Mutations in an antibody Fv designed against a Clostridiaceae nucleotidyltransferase family protein

Target, a nucleotidyltransferase family protein from Clostridiaceae (residues unprefixed): MQLINQLKEKRNEIHRIAKLYGVVKLCLFGSVVREEDNENSDVDFLVEFEEGRTLFDLIRLKQDLESLLNKPVDVVTEKSLHPLLREKIEIEAVQI

Starting Fv (heavy chain H: and light chain L:, each numbered sequentially): VH: QVQLVQSGAEVKKPGESLKISCKGSGYTITNSFIGWVRQKPGKGLEWVGIIAASLGYIRYSPSFQGLVTFSADKSSSTAYLQWSSLQASDTAIYYCARLSEGLDGSVIMVWGQGTTVTVSS VL: QSVLTQPPSASGTPGQRVTISCSGGSSNIGGLYINWYQQLPATAPKLLIYNDNKRASGVSDRFSGSKSGTSASLAISGLQSVDEADYFCAAFIVDKIYTLFGGGTKLTVL

This is the structural model for those sequences.
Amino acid sequence: MQLINQLKEKRNEIHRIAKLYGVVKLCLFGSVVREEDNENSDVDFLVEFEEGRTLFDLIRLKQDLESLLNKPVDVVTEKSLHPLLREKIEIEAVQI
Amino acid sequence: QVQLVQSGAEVKKPGESLKISCKGSGYTITNSFIGWVRQKPGKGLEWVGIIAASLGYIRYSPSFQGLVTFSADKSSSTAYLQWSSLQASDTAIYYCARLSEGLDGSVIMVWGQGTTVTVSS
Amino acid sequence: QSVLTQPPSASGTPGQRVTISCSGGSSNIGGLYINWYQQLPATAPKLLIYNDNKRASGVSDRFSGSKSGTSASLAISGLQSVDEADYFCAAFIVDKIYTLFGGGTKLTVL
């Protein structure tokens, strides 16, 4: 089973964890969405947080998703993206 | 007022271990992001890494991975930077730093006074 | 492989306005907040400017920051001898939890 399909099967738990830390929009991007992932690939999430959230929330989200998925997780926000990557990522991002 | 007070200057020989401290006054620094920054003599600032003790989170700069260890003690509000085996190239001033927590970008709000580490034969 | 490049030195005379640049080279820094730190001789750095153009508490309005898509600048108006220091630009890379420093600029007041 492809990794993106395994993530979709865990959608409910991913959203439960994301909601706990104030995520209001949750997308996948990167190698998992392009189906170029391997066993060493990170799972890349693009998230929007509700107002008032901090880097503590971002890191807790990363940690809990890593625990759920047993894979390295990167969490980015739109503001944290380099502009050259932002356009590419917005085109490929898949809401989960 | 928040202050970060670091341990005093150290003179060491290559191969010796060392643990330096950074204590928060007027603030529980283990509830913060604490960064470490190196400045070699006559050189600029280099990021060593970050600890968020309340999260169990540590991230080293790639060039320091495996060379240093961060830790913290919540009861004393103290963060630590340590080496198992110093080299002459570790001679520098080491600053601890308190970072802001914004999602848009973290800023070093407070710097410790620095700990001078001299490693020579 | 992001790099923040600063000129290694700058100079001015008392009363002048001087600027210190910070460039991402081939990288567009428009999506990064740029901070500026002042390091007076034999002291720890201190925050001057954060988030491109906001002055830290207690910092004189003689200091200002700006940014265009490829470059950020620290400006010091009414230059004083006490402004003689090293100045560092920096950015925090959120997804990597990492601070990137410029190489620093030594400002001499002639």

Every structure here is a prediction, and every binding outcome is inferred from those structures rather than measured.

1. The first variant carries H:F33Y, in CDR-H1, where the phenylalanine rests against target Leu55, Phe56 and Ile59. The calculation strongly disfavors it, and the starting design remains the running best. The variant cannot be placed reliably on the target, possibly because this nonpolar helical surface offers the added hydroxyl neither room nor a partner.

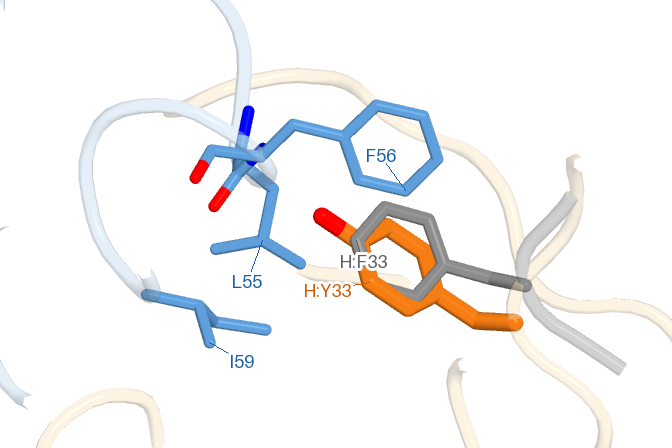
H:F33Y is shown with the old side chain in gray, the new one in orange, and target Leu55, Phe56 and Ile59 in blue. Here and below, any dashes link polar atoms that lie close in one sampled model; only those that persist from model to model count as bonds in the text.

2. L:N28D alters a CDR-L1 asparagine with no persistent target contact. The prediction is essentially unchanged, and the mutation is not kept. Aspartate also stays clear of the target, which probably explains why its charge matters little.

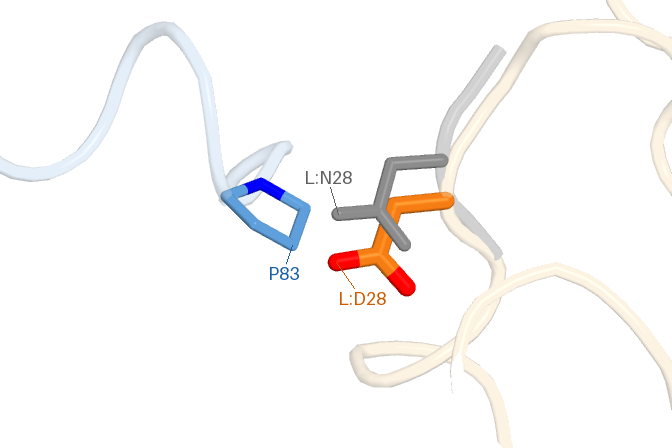
L:N28D is shown with target Pro83.

3. H:A52V enlarges a CDR-H2 alanine that makes no stable contact. The modelled interface improves, and this variant becomes the running best. H:Val52 lies against target Phe56, suggesting that its added methyl groups fill a gap beside the aromatic ring.

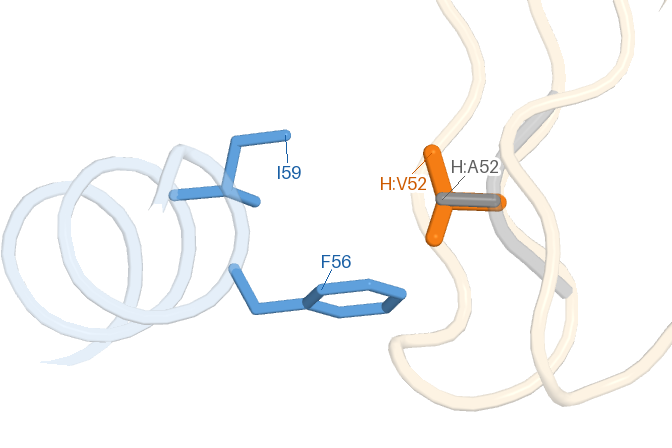
H:A52V is shown with target Phe56 and Ile59.

4. H:V52G + L:F92Y changes the valine against target Phe56 and a CDR-L3 phenylalanine against Leu55. The result is a predicted loss, and both are discarded. Glycine gives up the Phe56 contact and tyrosine only grazes Leu55, while L:Asp95 trades packing on Val76 for a hydrogen bond to the Val75 backbone. Poorer nonpolar packing is the likely cause, though the two effects cannot be separated.

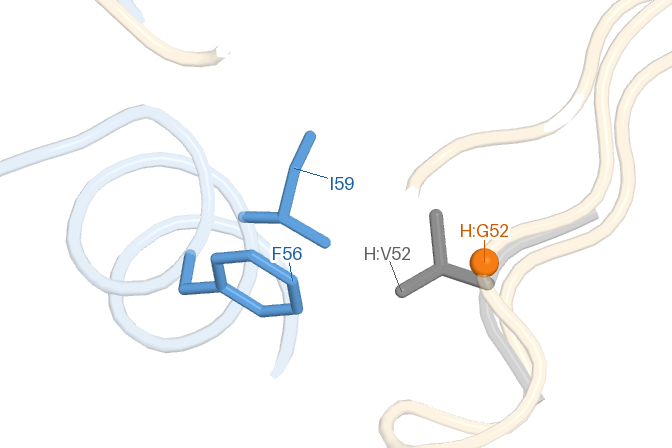
H:V52G is shown with target Phe56 and Ile59.

5. H:F33W + H:L55Y + H:G56D + H:L103F spans the heavy-chain CDRs. Beforehand, H:Phe33 contacts target Leu55, Phe56 and Ile59, while H:Leu55 contacts Phe56, Ile59 and Arg60 and makes a backbone hydrogen bond to Gln63, which H:Gly56 brushes. H:Leu103 sits among Phe49, Arg53, Thr54, Leu55 and Leu58. The modelled interface deteriorates sharply, so the running best stands. H:Trp33 and H:Phe103 retain the old partners, the latter adding Thr77, but H:Tyr55 keeps only Phe56. The Fv shifts, bringing CDR-L1 onto His82 and breaking the packing of H:Glu101 on Phe56 and of L:Phe92 on Leu55. The combined bulk may be too much for this helix face.

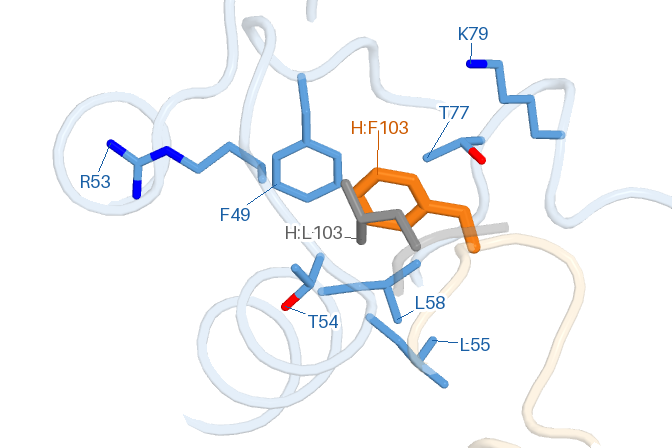
H:L103F is shown with target Phe49, Arg53, Thr54, Leu55, Leu58, Thr77 and Lys79.

6. L:G30L adds a side chain where CDR-L1 skims target Pro83. The calculation is indifferent, and glycine stays. Leucine only brushes His82, apparently burying too little surface to matter.

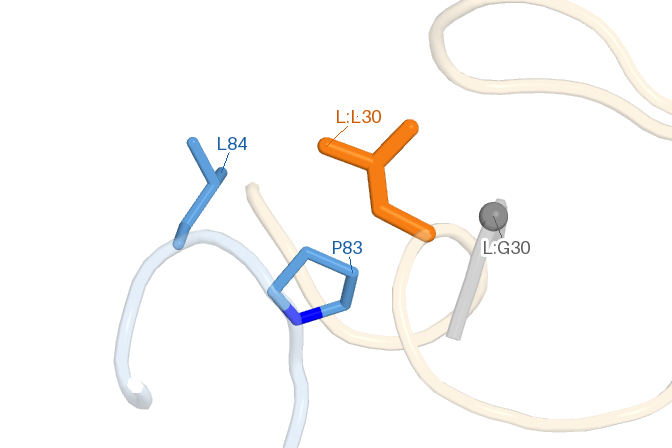
L:G30L is shown with target Pro83 and Leu84.

7. H:L103I reshapes the CDR-H3 residue lodged among target Phe49, Arg53, Thr54, Leu55 and Leu58. Neither gain nor loss is predicted, and the running best is unchanged. Isoleucine keeps these partners except Leu55, and H:Asp104 gains contact with Lys79. The site seems to accept either aliphatic isomer.

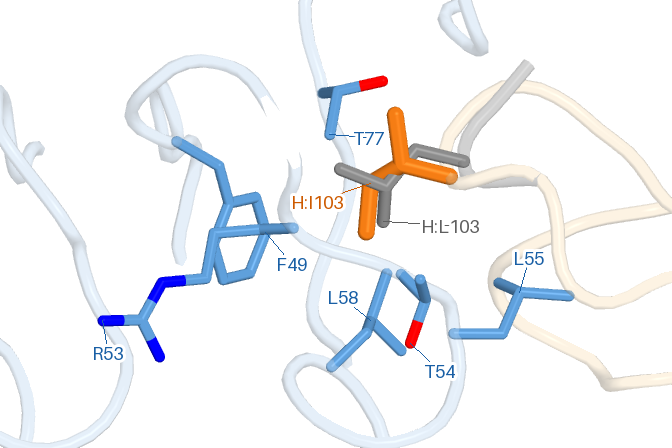
H:L103I is shown with target Phe49, Arg53, Thr54, Leu55, Leu58 and Thr77.

8. L:S27V + L:G31W replaces a serine that lightly touches target His82 and Leu84, and a glycine that skims Lys79, Pro83 and Arg86. The computed outcome is neutral, and neither is retained. Tryptophan nevertheless lies along Ser80, Leu81, His82 and Pro83 and hydrogen-bonds to His82. The contacts do not explain why this brings no benefit.

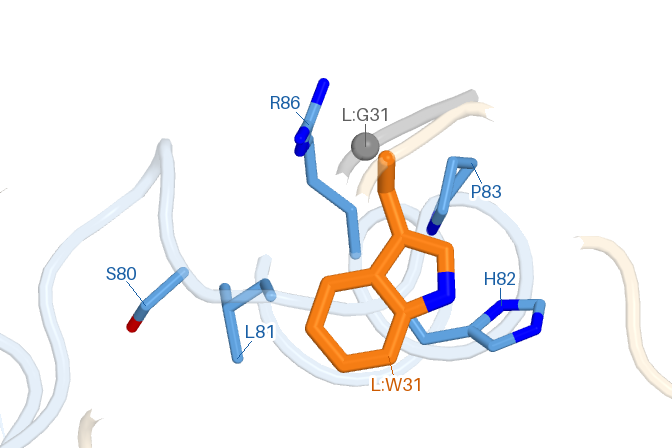
L:G31W is shown with target Ser80, Leu81, His82, Pro83 and Arg86.

9. H:F33L + H:G102E + H:L103I + L:I97F alters the phenylalanine on target Leu55, Phe56 and Ile59, and the leucine lodged between Phe49 and the start of the helix. H:Gly102 only grazes Leu55, as L:Ile97 does Leu58 and Ile59. The calculation favors this variant, and all its mutations enter the running best. L:Phe97 now packs against Leu58 and Ile59, H:Leu33 holds Leu55 and Phe56, and H:Val52 extends to Ile59. H:Ile103 releases Leu58, H:Glu102 stays marginal, H:Glu101 reaches Thr54, and H:Asp104 hydrogen-bonds to Thr77. Redistributed nonpolar bulk plausibly fits the helix better, but no single mutation can be credited.

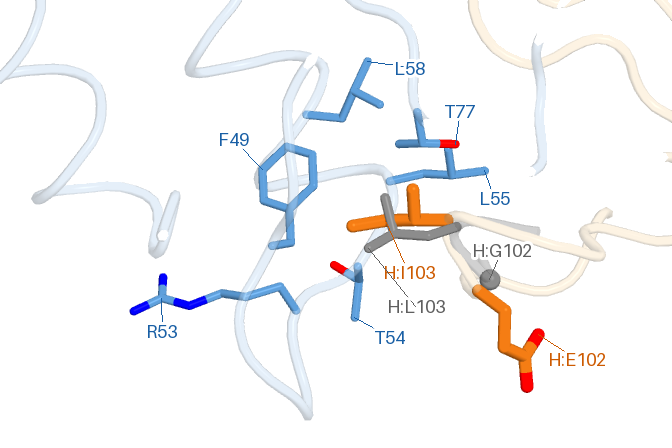
H:L103I + H:G102E is shown with target Phe49, Arg53, Thr54, Leu55, Leu58 and Thr77.

10. In H:L33E + H:V52W + H:S100I + H:D104W, the outgoing leucine and valine together cover target Leu55, Phe56 and Ile59. The serine brushes Leu55, and the aspartate hydrogen-bonds to Thr77 and contacts Lys79. A large predicted loss follows, and the set is dropped. No dependable pose emerges, so new contacts cannot be assigned. A charge against the nonpolar helix and crowding by the tryptophans are both plausible causes.

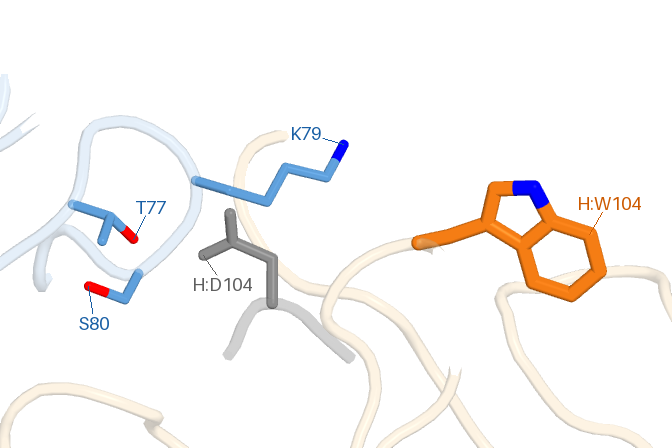
H:D104W is laid onto the earlier design's pose, with target Thr77, Lys79 and Ser80.

11. H:I29V shortens a CDR-H1 residue with no lasting target contact. The variant is level with the running best in the calculation and is set aside. Although L:Tyr33 gains a hydrogen bond to Lys79, the valine remains outside the interface, which probably accounts for the tolerance.

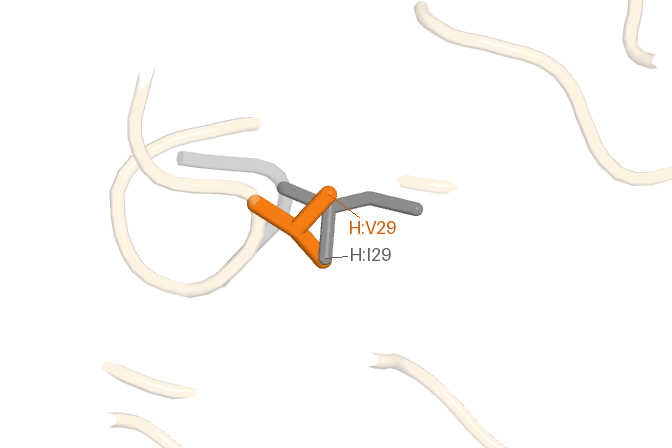
H:I29V is shown with no target residue near enough to draw.

12. L:D95S replaces a CDR-L3 aspartate that contacts target Val76 and lies near the similarly charged Asp74. The prediction hardly moves, so aspartate stays. Serine only grazes Val75 and Val76, and the salt bridge from L:Lys96 to Asp74 disappears. Relief of repulsion may be offset by these losses.

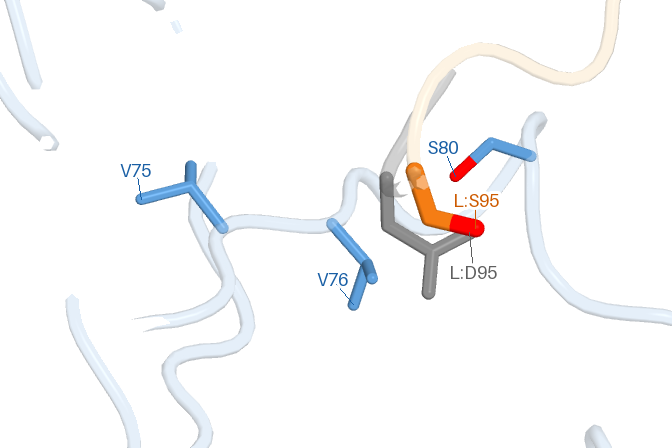
L:D95S is shown with target Val75, Val76 and Ser80.

13. H:N31D + H:S32Y changes neighboring CDR-H1 residues at the edge of target Phe56. The modelled interface is no better or worse, and the pair is not adopted. Both replacements still just brush Phe56, suggesting that these positions are too peripheral to make use of added charge or size.

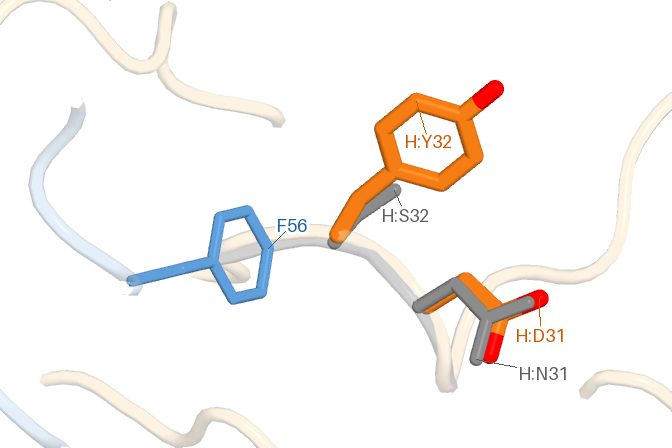
H:N31D + H:S32Y is shown with target Phe56.

14. L:L32Y replaces a CDR-L1 leucine that lacks a consistent target contact. The calculation shows no preference, and leucine remains. Tyrosine reaches Ser80, but contact with this small polar loop residue presumably adds little.

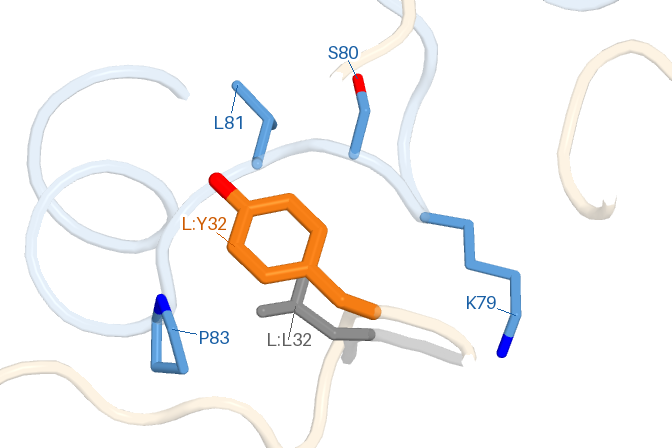
L:L32Y is shown with target Lys79, Ser80, Leu81 and Pro83.

15. H:E102S + L:K96N replaces a glutamate that skims target Leu55 and a lysine that forms a salt bridge with Asp74. The pair yields a predicted gain and is carried forward. H:Ser102 remains marginal, and L:Asn96 has no stable contact. Elsewhere, H:Ile103 exchanges Arg53 for Leu58, H:Asp104 swaps its Thr77 hydrogen bond for one from its backbone to Ser80, L:Leu32 meets Ser80, and L:Asp95 leaves Val76. The benefit may come from the loops resettling, since neither new side chain explains it directly.

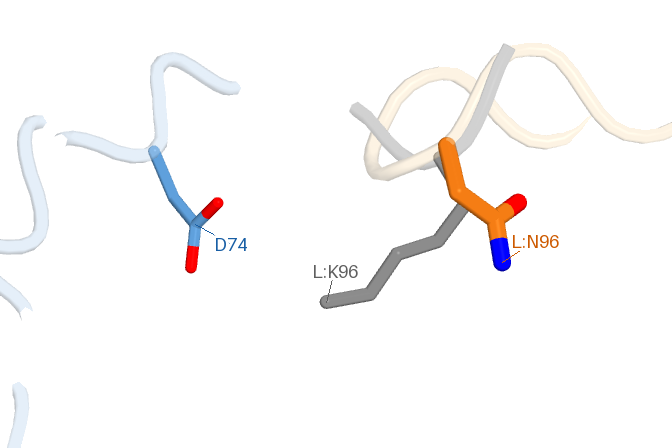
L:K96N is shown with target Asp74.

16. L:S27A + L:G31I alters a serine now resting on target Pro83 and a glycine that lightly touches Lys79, Ser80 and Arg86. The calculation disfavors the pair, leaving the running best in place. Alanine only grazes Pro83. Isoleucine contacts Lys79, but L:Tyr33 loses that residue, and Ser80 loses both L:Leu32 and the hydrogen bond from H:Asp104. Disturbed packing along this target loop is the likely cause, and either mutation could contribute.

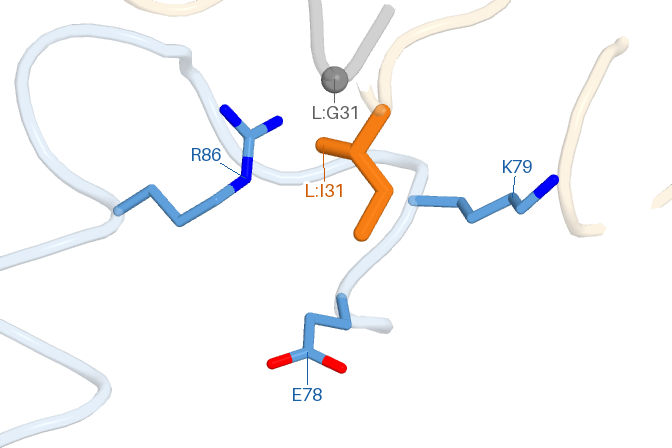
L:G31I is shown with target Glu78, Lys79 and Arg86.

The best design overall is variant 15, which the calculation strongly favors over the start. It carries H:F33L + H:A52V + H:G102S + H:L103I + L:K96N + L:I97F.

Final Fv: VH: QVQLVQSGAEVKKPGESLKISCKGSGYTITNSLIGWVRQKPGKGLEWVGIIVASLGYIRYSPSFQGLVTFSADKSSSTAYLQWSSLQASDTAIYYCARLSESIDGSVIMVWGQGTTVTVSS VL: QSVLTQPPSASGTPGQRVTISCSGGSSNIGGLYINWYQQLPATAPKLLIYNDNKRASGVSDRFSGSKSGTSASLAISGLQSVDEADYFCAAFIVDNFYTLFGGGTKLTVL

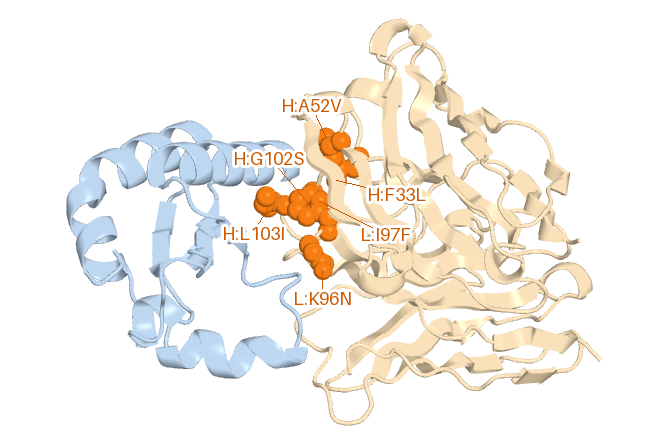
The final complex is shown with the target in pale blue, the Fv in pale orange, and side chains that differ from the start as orange spheres.

The predictions favor a closely fitted nonpolar surface over the target helix bearing Leu55, Phe56, Leu58 and Ile59. Aliphatic residues of moderate size supply much of it: leucine at H:33 and H:55, valine at H:52, and isoleucine or leucine at H:103, which also reaches Phe49. The aromatic H:Tyr57, L:Phe92 and L:Phe97 complete the cover. Of the retained mutations, only H:A52V shows a predicted gain in isolation. Backbone hydrogen bonds link H:Glu101 to target Leu55, H:Leu55 to Gln63, and both H:Asp104 and L:Val94 to Ser80. Small neutral polar residues are favored jointly at H:102 and L:96, even at the cost of the Asp74 salt bridge.

The predictions argue against tyrosine at H:33, and against combinations that strip packing from the helix or crowd it with large aromatics and new charge. Larger CDR-L1 side chains bring no predicted gain along the target loop from Lys79 to Pro83, where preserving the existing contacts appears more useful than adding new ones.